Student: A tryptophan sits among the aromatic and aliphatic side chains of this site, on a peptidylprolyl isomerase.

The target sequence is: MNLLKYLSLTLLAPVALSATLDIKTTHSVSCTRKTQPGDTVHMHYRGTLSDGSEFDSSYKRHAPLVFPVGKGVVIKGWDQGLLDMCVGEKRTLTIPPEYGYGSRGVGPIPGGATLVFETELVGIDGVDKDEL

The starting design, a three-helix minibinder, is: MTRLERYQKESVELTLKYLDEAEYYTEEEVLEAFDEFAKEYGYSLQLLFMIDMALKNVLEKINQ

Here is the predicted structure of the unmutated complex.
């Protein structure tokens, strides 16, 4: 058995493993109705680059972003990272470029950027408050 | 409806249209449609962020 061959492949694999979506709950909420694909959600967010420079904030415009989650309207990191979320819950998403804007980038977001989003679920369309 | 709310609603509708109909359009046609949409609402940082998220996903679908 060639152990060095497997160890070499394992060492190369950690570079590929750094491309995972990290989802951290920063404010927990207990609820029975959580977000699922197709829900129209109202989402507050603050987006920063890995160096901490802010590129966007819904808080600054005093209006959440409204979109159907899980439908390809937003980056993959949002479509995956904002599921199973309770109204009032906050999450920090650390999004590698494969789940974000890839090698191309957009505007102030350079290619190959890891993105950090602080998110807050404000509401889900069609979900009454007594169902939460 | 505010201009921002209208922009957000229309950008979602545009994205879903092209995701559903991706096989009937070229990349150039989609890029042109999204550019025209962005020009209508101006090139604010927030508006560019939304359009570029949506455009990236549509172009990936076209190229699948």
């Amino acid at each position: 058995m060639n152990l060095l061959k497997y160890l070499s492949l394992t060492l190369l694999a950690p570079v590929a493993l750094s491309a995972t979506l990290d989802i951290k709950t920063t404010h927990s909420v207990s609820c029975t109705r959580k977000t699922q694909p197709g829900d129209t959600v109202h989402m507050h967010y603050r987006g920063t680059l890995s160096d901490g420079s802010e590129f966007d904030s819904s808080y600054k415009r005093h209006a959440p972003l409204v979109f159907p989650v899980g439908k390809g309207v937003v980056i993959k990191g949002w479509d995956q990272g904002l599921l199973d979320m309770c109204v009032g819950e906050k999450r920090t998403l650390t999004i590698p470029p494969e789940y974000g804007y890839g090698s191309r980038g957009v505007g102030p977001i350079p290619g190959g950027a890891t993105l950090v989003f602080e998110t807050e679920l404000v509401g889900i369309d069609g979900v009454d408050k007594d169902e939460l | 409806m505010t201009r921002l709310e209208r922009y957000q609603k229309e950008s979602v509708e545009l994205t879903l249209k092209y995701l559903d109909e991706a096989e009937y359009y070229t990349e150039e046609e989609v890029l042109e449609a999204f550019d025209e949409f962005a020009k209508e609402y101006g090139y604010s940082l927030q508006l560019l962020f939304m359009i570029d998220m949506a455009l990236k996903n549509v172009l990936e679908k076209i190229n699948q």

Tutor: Every structure and binding outcome we discuss is computed rather than measured. Mutations are always in the binder, and the residues they touch are the target's. Each mutant is built on and compared with the current lead, the best design so far.

Student: Met53, on helix 3, rests against the target's Val74, Ile75 and Tyr101. Would Met53→Phe outcompete the starting design?

Tutor: Plausibly not; they are predicted to be evenly matched. The mutant has no reliable pose, so the ring's contacts are unknown.

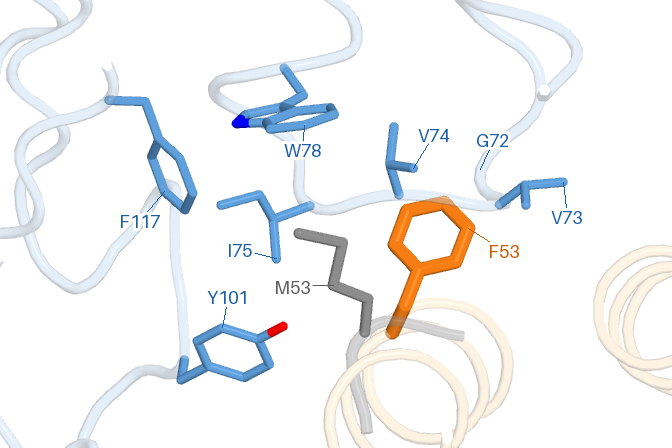
Met53→Phe laid onto the earlier pose, with the old side chain gray, the new one orange, and target residues including Val74, Ile75 and Trp78 blue. Only one of the repeated predictions is pictured each time, with dashes for its possible hydrogen bonds; the text goes by what most predictions agree on, which may be fewer bonds.

Student: Gln8, on helix 1, touches Leu65. On helix 3, Phe49 nestles among Phe55, Tyr101, Ile109 and Phe117, and Asp52 meets Val106. Which way does Gln8→Ile/Phe49→Leu/Asp52→Leu/Met53→Val shift affinity?

Tutor: Downward; predicted affinity drops. The pose is uncertain, and no single mutation can be blamed.

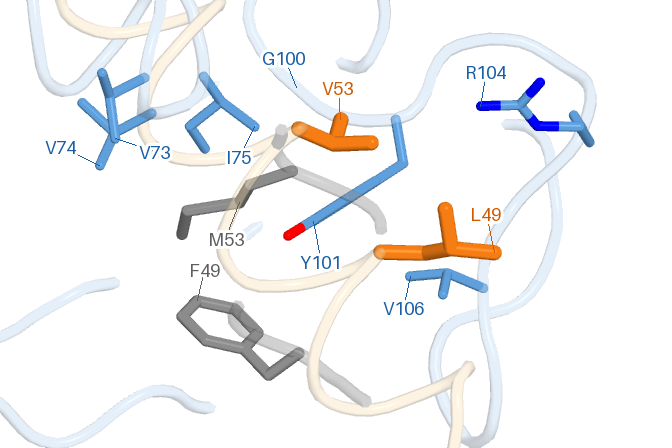
Phe49→Leu/Met53→Val laid onto the earlier pose, near target Val74, Ile75 and Tyr101.

Student: Gln46, on helix 3, lies against Arg61. Would you expect Gln46→Asp/Met53→Phe to loosen the hold?

Tutor: No, the predicted hold is about the same. The binder sits differently, with Asp46 against target Leu65 and Phe53 just grazing Gly72.

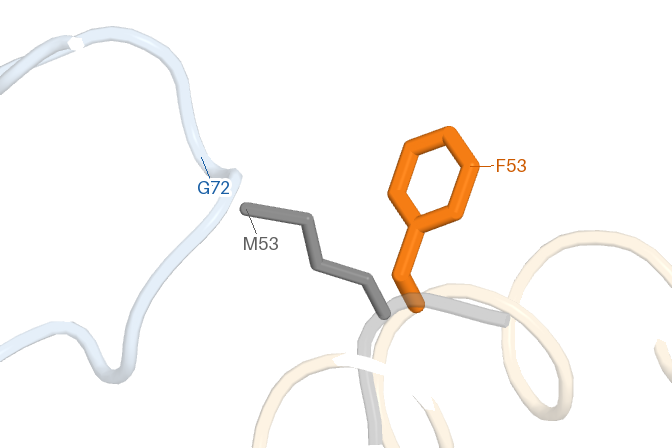
Met53→Phe near target Gly72, with the old binder laid onto the new pose.

Student: Leu45, on helix 3, leans on Pro108. Would Leu45→Val compromise the hold?

Tutor: Unlikely; the modelled hold stays much the same. The shorter valine has no steady contact, suggesting that touching Pro108 from here is dispensable.

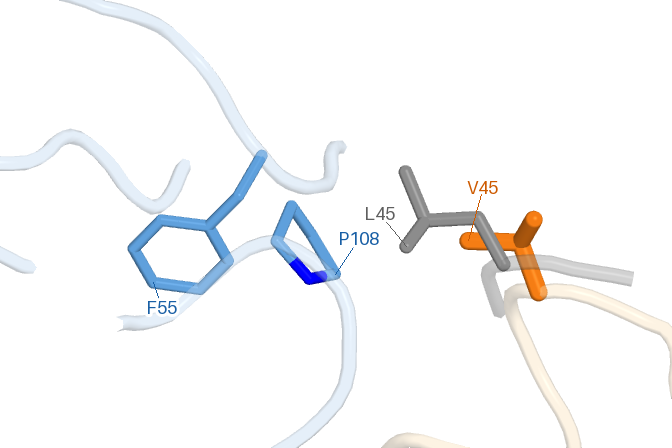
Leu45→Val with target Phe55 and Pro108.

Student: Back at the methionine beside Val74, Ile75 and Tyr101, would Met53→Trp outcompete the current lead?

Tutor: Plausibly not; the predictions put them level. The pose is unresolved, and extra aromatic bulk brings no evident benefit.

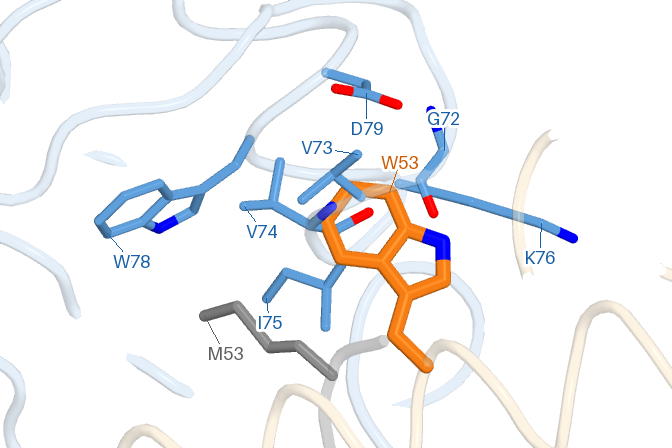
Met53→Trp laid onto the earlier pose, near target Val74, Ile75 and Trp78.

Student: Leu59, late in helix 3, has no steady target contact. Which way does Leu59→Gly shift affinity?

Tutor: Neither way; predicted affinity is about unchanged. The pose differs, but glycine also lacks a steady partner, so there may be little to lose.

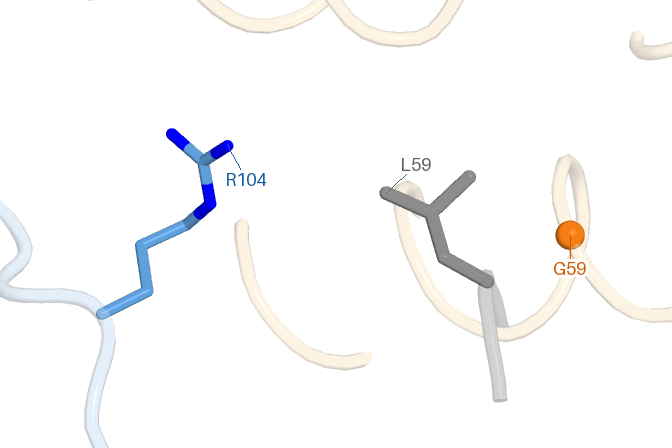
Leu59→Gly with target Arg104.

Student: Leu4, on helix 1, brushes Arg61 and Ala63, while Gln46 rests on Arg61. Would Leu4→Arg/Gln46→Phe loosen the hold?

Tutor: No, the computed hold is similar. Arg4 grazes Arg61 and Phe46 lies against it. Binder Phe49 trades packing with Tyr101 and Phe117 for Pro108, with no evident net effect.

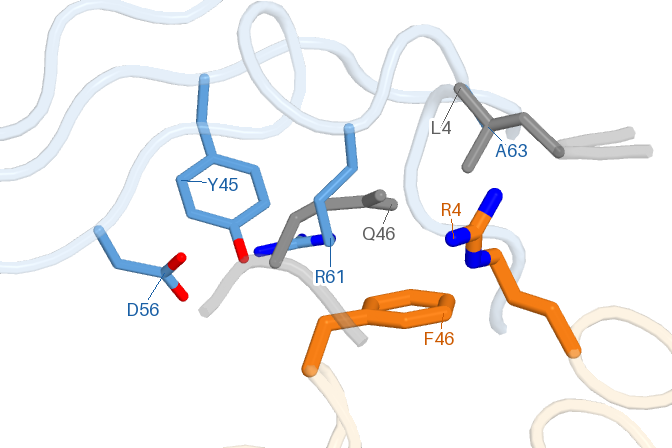
Leu4→Arg/Gln46→Phe with target Tyr45, Asp56, Arg61 and Ala63.

Student: Leu4→Gln/Leu45→Ile/Phe49→Val/Asp52→Ile changes residues beside Arg61, Pro108, Phe55 and Val106, respectively. Would it compromise the hold?

Tutor: Unlikely; the predicted hold stays about the same. Without a dependable pose, the contacts cannot explain why losing the Phe49 ring is tolerated.

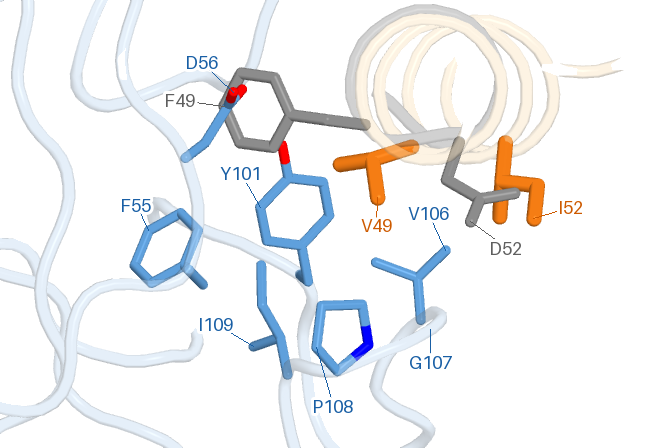
Phe49→Val/Asp52→Ile near target Phe55, Tyr101 and Val106.

Student: Would Gln46→Tyr, replacing the glutamine against Arg61, outcompete the current lead?

Tutor: Plausibly not; they look evenly matched in the predictions. Tyrosine meets Gly107 instead, perhaps exchanging one modest contact for another.

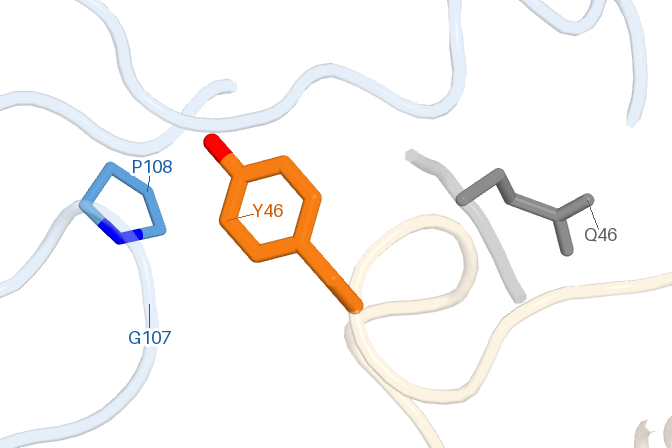
Gln46→Tyr near target Gly107 and Pro108, with the old binder laid onto the new pose.

Student: Val12, on helix 1, sits against Phe67 and Pro68. Which way does Val12→Leu shift affinity?

Tutor: Downward; affinity is expected to drop. No trustworthy pose emerges, but leucine may be too long for a spot that suits compact valine.

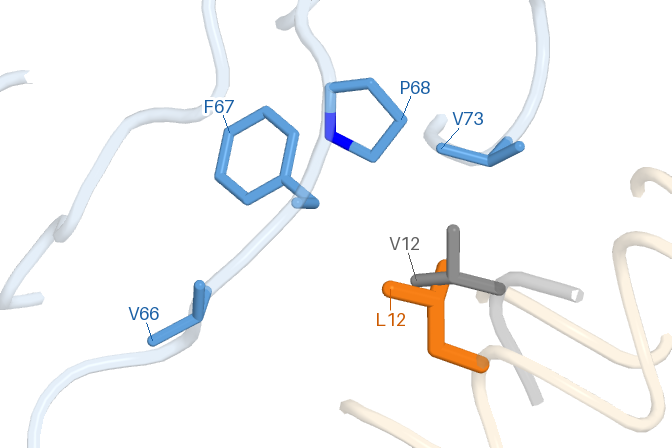
Val12→Leu with target Val66, Phe67, Pro68 and Val73.

Student: Gln46 touches Arg61, while binder Lys56, on helix 3, lies along Tyr101 and hydrogen-bonds to the Gly100 backbone. Would Gln46→Leu/Lys56→Pro loosen the hold?

Tutor: No, it is predicted to tighten it greatly, and this mutant becomes the current lead. Leu46 meets Gly107 and Pro108, and Pro56 rests on Tyr101. Binder Met53 leaves Tyr101 but gains a backbone-to-backbone hydrogen bond with Ile75, while binder Glu27 forms a salt bridge with Arg104. Proline often bends helices and might reseat this one, though neither mutation is tested alone.

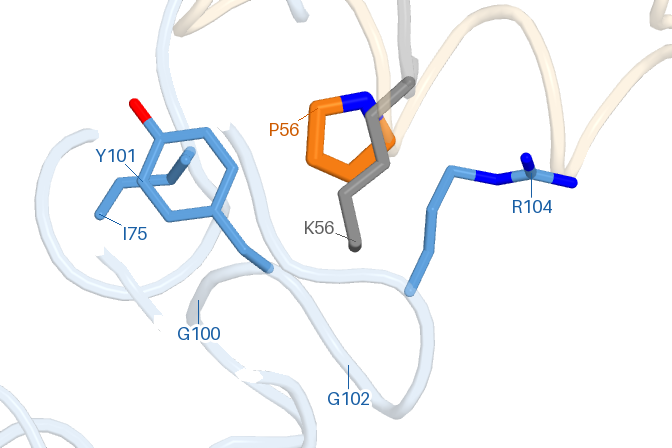
Lys56→Pro near target Ile75, Gly100, Tyr101 and Arg104.

Student: Leu19, on helix 1, touches Gly72. On helix 3, Leu47 grazes Arg61, Met50 covers Leu65 and Phe67, and Ala54 meets Val73. Would Leu19→Asn/Leu47→Glu/Met50→Val/Ala54→Trp compromise the hold?

Tutor: Yes, severely, according to the predictions. The pose shifts: Asn19 hydrogen-bonds to the Gly72 backbone, Glu47 has no steady partner, Val50 moves to Pro108, and Trp54 meets Val73 and Val74. Losing methionine's hydrophobic packing may contribute.

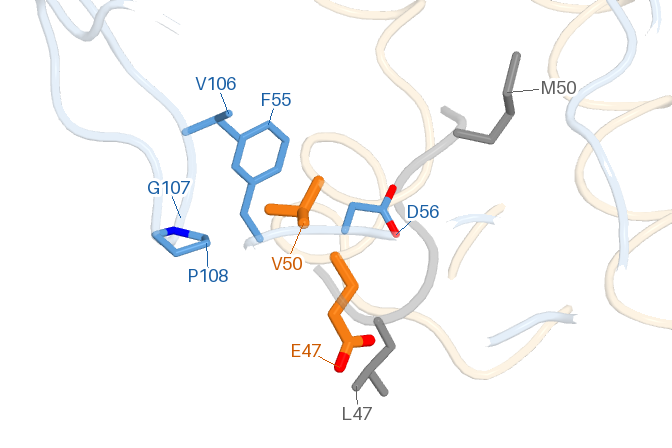
Leu47→Glu/Met50→Val near target Phe55, Asp56 and Pro108, with the old binder laid onto the new pose.

Student: Tyr7, on helix 1, makes no lasting target contact. Would Tyr7→Met outcompete the current lead?

Tutor: Yes, by a wide predicted margin, so it is carried forward. Met7 makes no lasting contact either. Binder Gln8 moves from Leu65 to Val66 and Leu46 reaches Arg61, while some other packing is lost. The effect seems indirect, and the contacts do not explain its size.

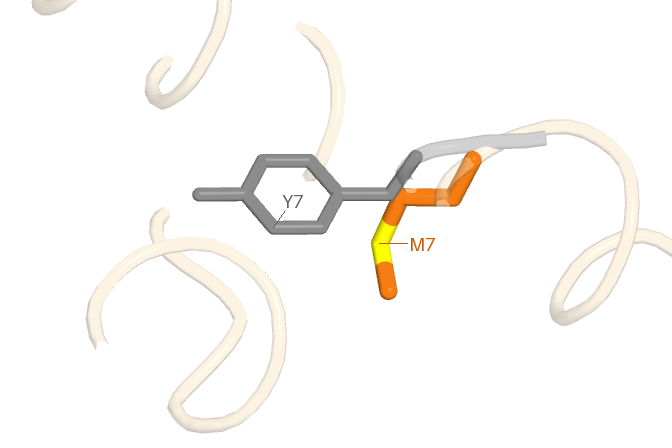
Tyr7→Met, with no target residue close enough to be drawn.

Student: Glu27, on helix 2, pairs with Arg104, and Glu60, on helix 3, with Lys76. Phe49 now touches the target's Tyr45, Asp56 and Leu65, while Asn57 hydrogen-bonds to Lys76 and the Gly72 and Val74 backbones. Which way does Glu27→Ile/Phe49→Asp/Asn57→Ile/Glu60→Gln shift affinity?

Tutor: Steeply downward in the predictions, with no reliable pose. Removing salt bridges and hydrogen bonds while putting a carboxylate near target Asp56 could all hurt, but their shares cannot be separated.

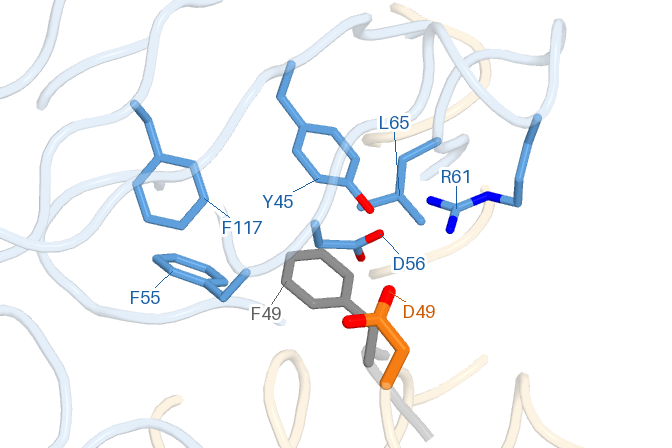
Phe49→Asp laid onto the earlier pose, near target Tyr45, Asp56 and Leu65.

Student: Tyr18, on helix 1, and Leu45 lack steady contacts. Leu46 touches Arg61, and Met53 reaches Val74, Ile75 and Trp78. Would Tyr18→Leu/Leu45→Lys/Leu46→Gln/Met53→Val loosen the hold?

Tutor: No, the predicted hold tightens, making this the current lead. Leu18 has no steady partner and Lys45 only skims Arg61, but the restored Gln46 hydrogen-bonds to Arg61 and the Ala63 and Pro64 backbones. Val53 keeps Val74 and Ile75, while binder Phe49 now reaches Trp78. The smaller valine may make room for that ring, and glutamine offers bonds that leucine cannot, though the credit belongs to the whole set.

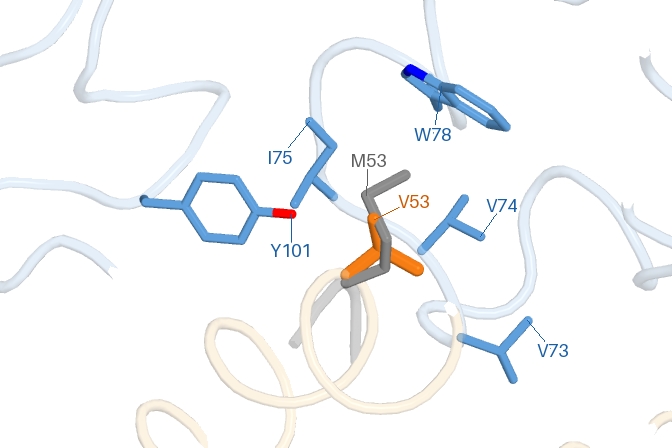
Met53→Val near target Val74, Ile75 and Trp78.

Student: Met7→Phe/Lys45→Glu/Gln46→Glu/Val53→Met changes the noncontacting Met7, the neighbours of Arg61 and the valine against Val74 and Ile75. Would it compromise the hold?

Tutor: Yes, the modelled hold weakens. Phe7 and Glu45 lack steady contacts, and Glu46 touches Arg61 without glutamine's hydrogen bonds. Met53 reaches Trp78 as Phe49 loses it, so they may compete for space. Glutamate's inability to donate hydrogen bonds could also matter in this pose.

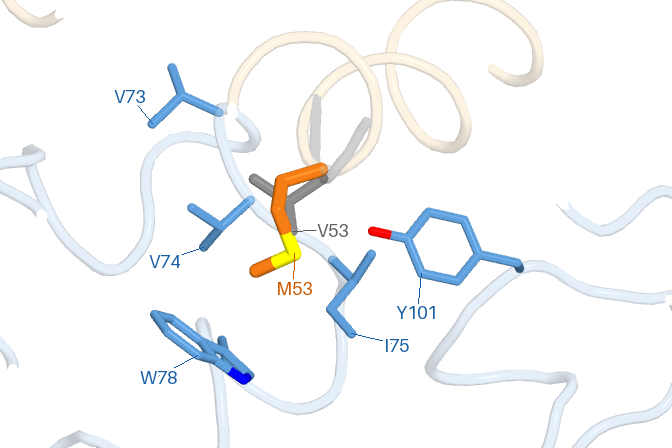
Val53→Met near target Ile75, Trp78 and Tyr101.

Student: Asp52 lies against Tyr101 and Val106. Would Asp52→Phe outcompete the current lead?

Tutor: No, it is predicted to lose badly. Phe52 keeps Val106 and makes a backbone hydrogen bond to Tyr101, but binder Val53 and Pro56 lose their packing with Ile75, and Asn57 its bond to Lys76. The bulky ring may lever helix 3 away from that loop.

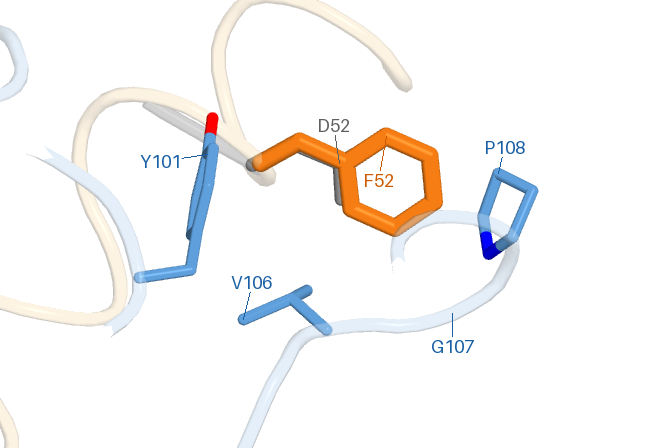
Asp52→Phe with target Tyr101, Val106, Gly107 and Pro108.

Student: Lys45 skims Arg61, Leu47 has no steady partner, Asp52 meets Tyr101 and Val106, and Val53 meets Val74 and Ile75. Which way does Lys45→Glu/Leu47→Phe/Asp52→Leu/Val53→Phe shift affinity?

Tutor: Downward; predicted affinity falls sharply. Glu45 sits near the like-charged target Asp56, Phe47 finds no partner, and Leu52 keeps Val106. Phe53 enters the pocket, reaching Leu65, Trp78 and Phe117, all of which Phe49 loses. Charge repulsion and competition between the rings are both plausible causes.

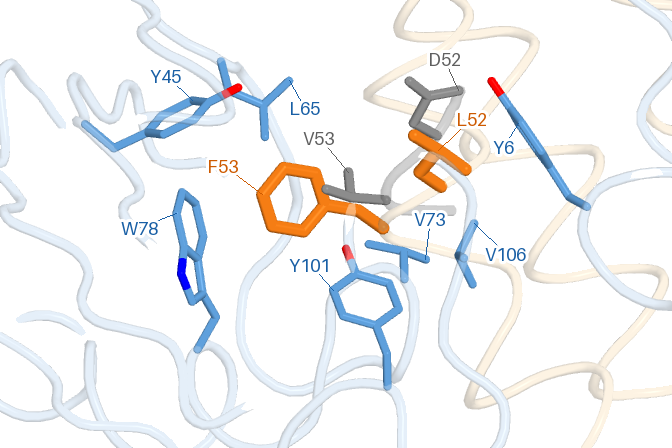
Asp52→Leu/Val53→Phe near target Tyr45, Leu65, Trp78 and Val106.

Student: Which design comes out best overall?

Tutor: The one carrying Tyr7→Met/Tyr18→Leu/Leu45→Lys/Met53→Val/Lys56→Pro, with position 46 back at glutamine. It is predicted to bind far better than the start, and its interface is modelled with confidence.

Its sequence is: MTRLERMQKESVELTLKLLDEAEYYTEEEVLEAFDEFAKEYGYSKQLLFMIDVALPNVLEKINQ

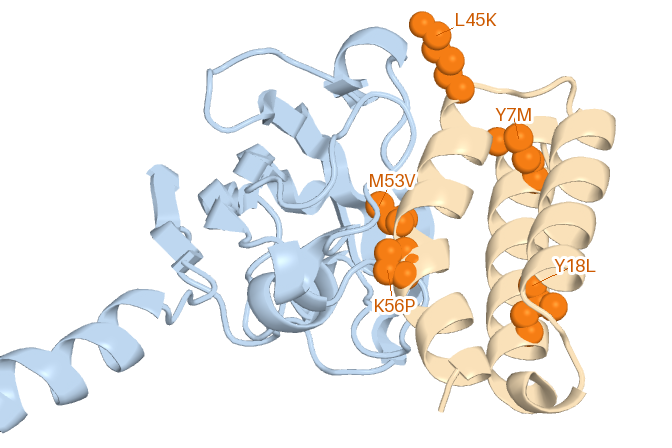
The final complex, with the target pale blue, the binder pale orange, and side chains that differ from the start as orange spheres.

Student: So what does this target want from a binder?

Tutor: The predictions favor an interface carried by helix 3. Aromatic Phe49 occupies the pocket lined by the target's Tyr45, Leu65, Trp78 and Phe117, while compact Val53 lies against Val74 and Ile75, its backbone bonded to Ile75. Pro56 fits against Ile75 and Tyr101, and small Asp52 beside Val106. Polar side chains surround this core: the amides of Gln46 and Asn57 bond to target backbone, and Glu27 and Glu60 pair with Arg104 and Lys76. Most of these preferences are inferred from grouped mutations.

On helix 1, single mutations favor valine over leucine at position 12, against target Phe67 and Pro68, and methionine over tyrosine at position 7, for unclear reasons. Once the binder adopts this pose, the predictions argue clearly against phenylalanine at position 52. More tentatively, they favor avoiding a large side chain at 53 that competes with Phe49, acidic residues at 45, 46 or 49, and the loss of Met50's packing or the surrounding polar bonds.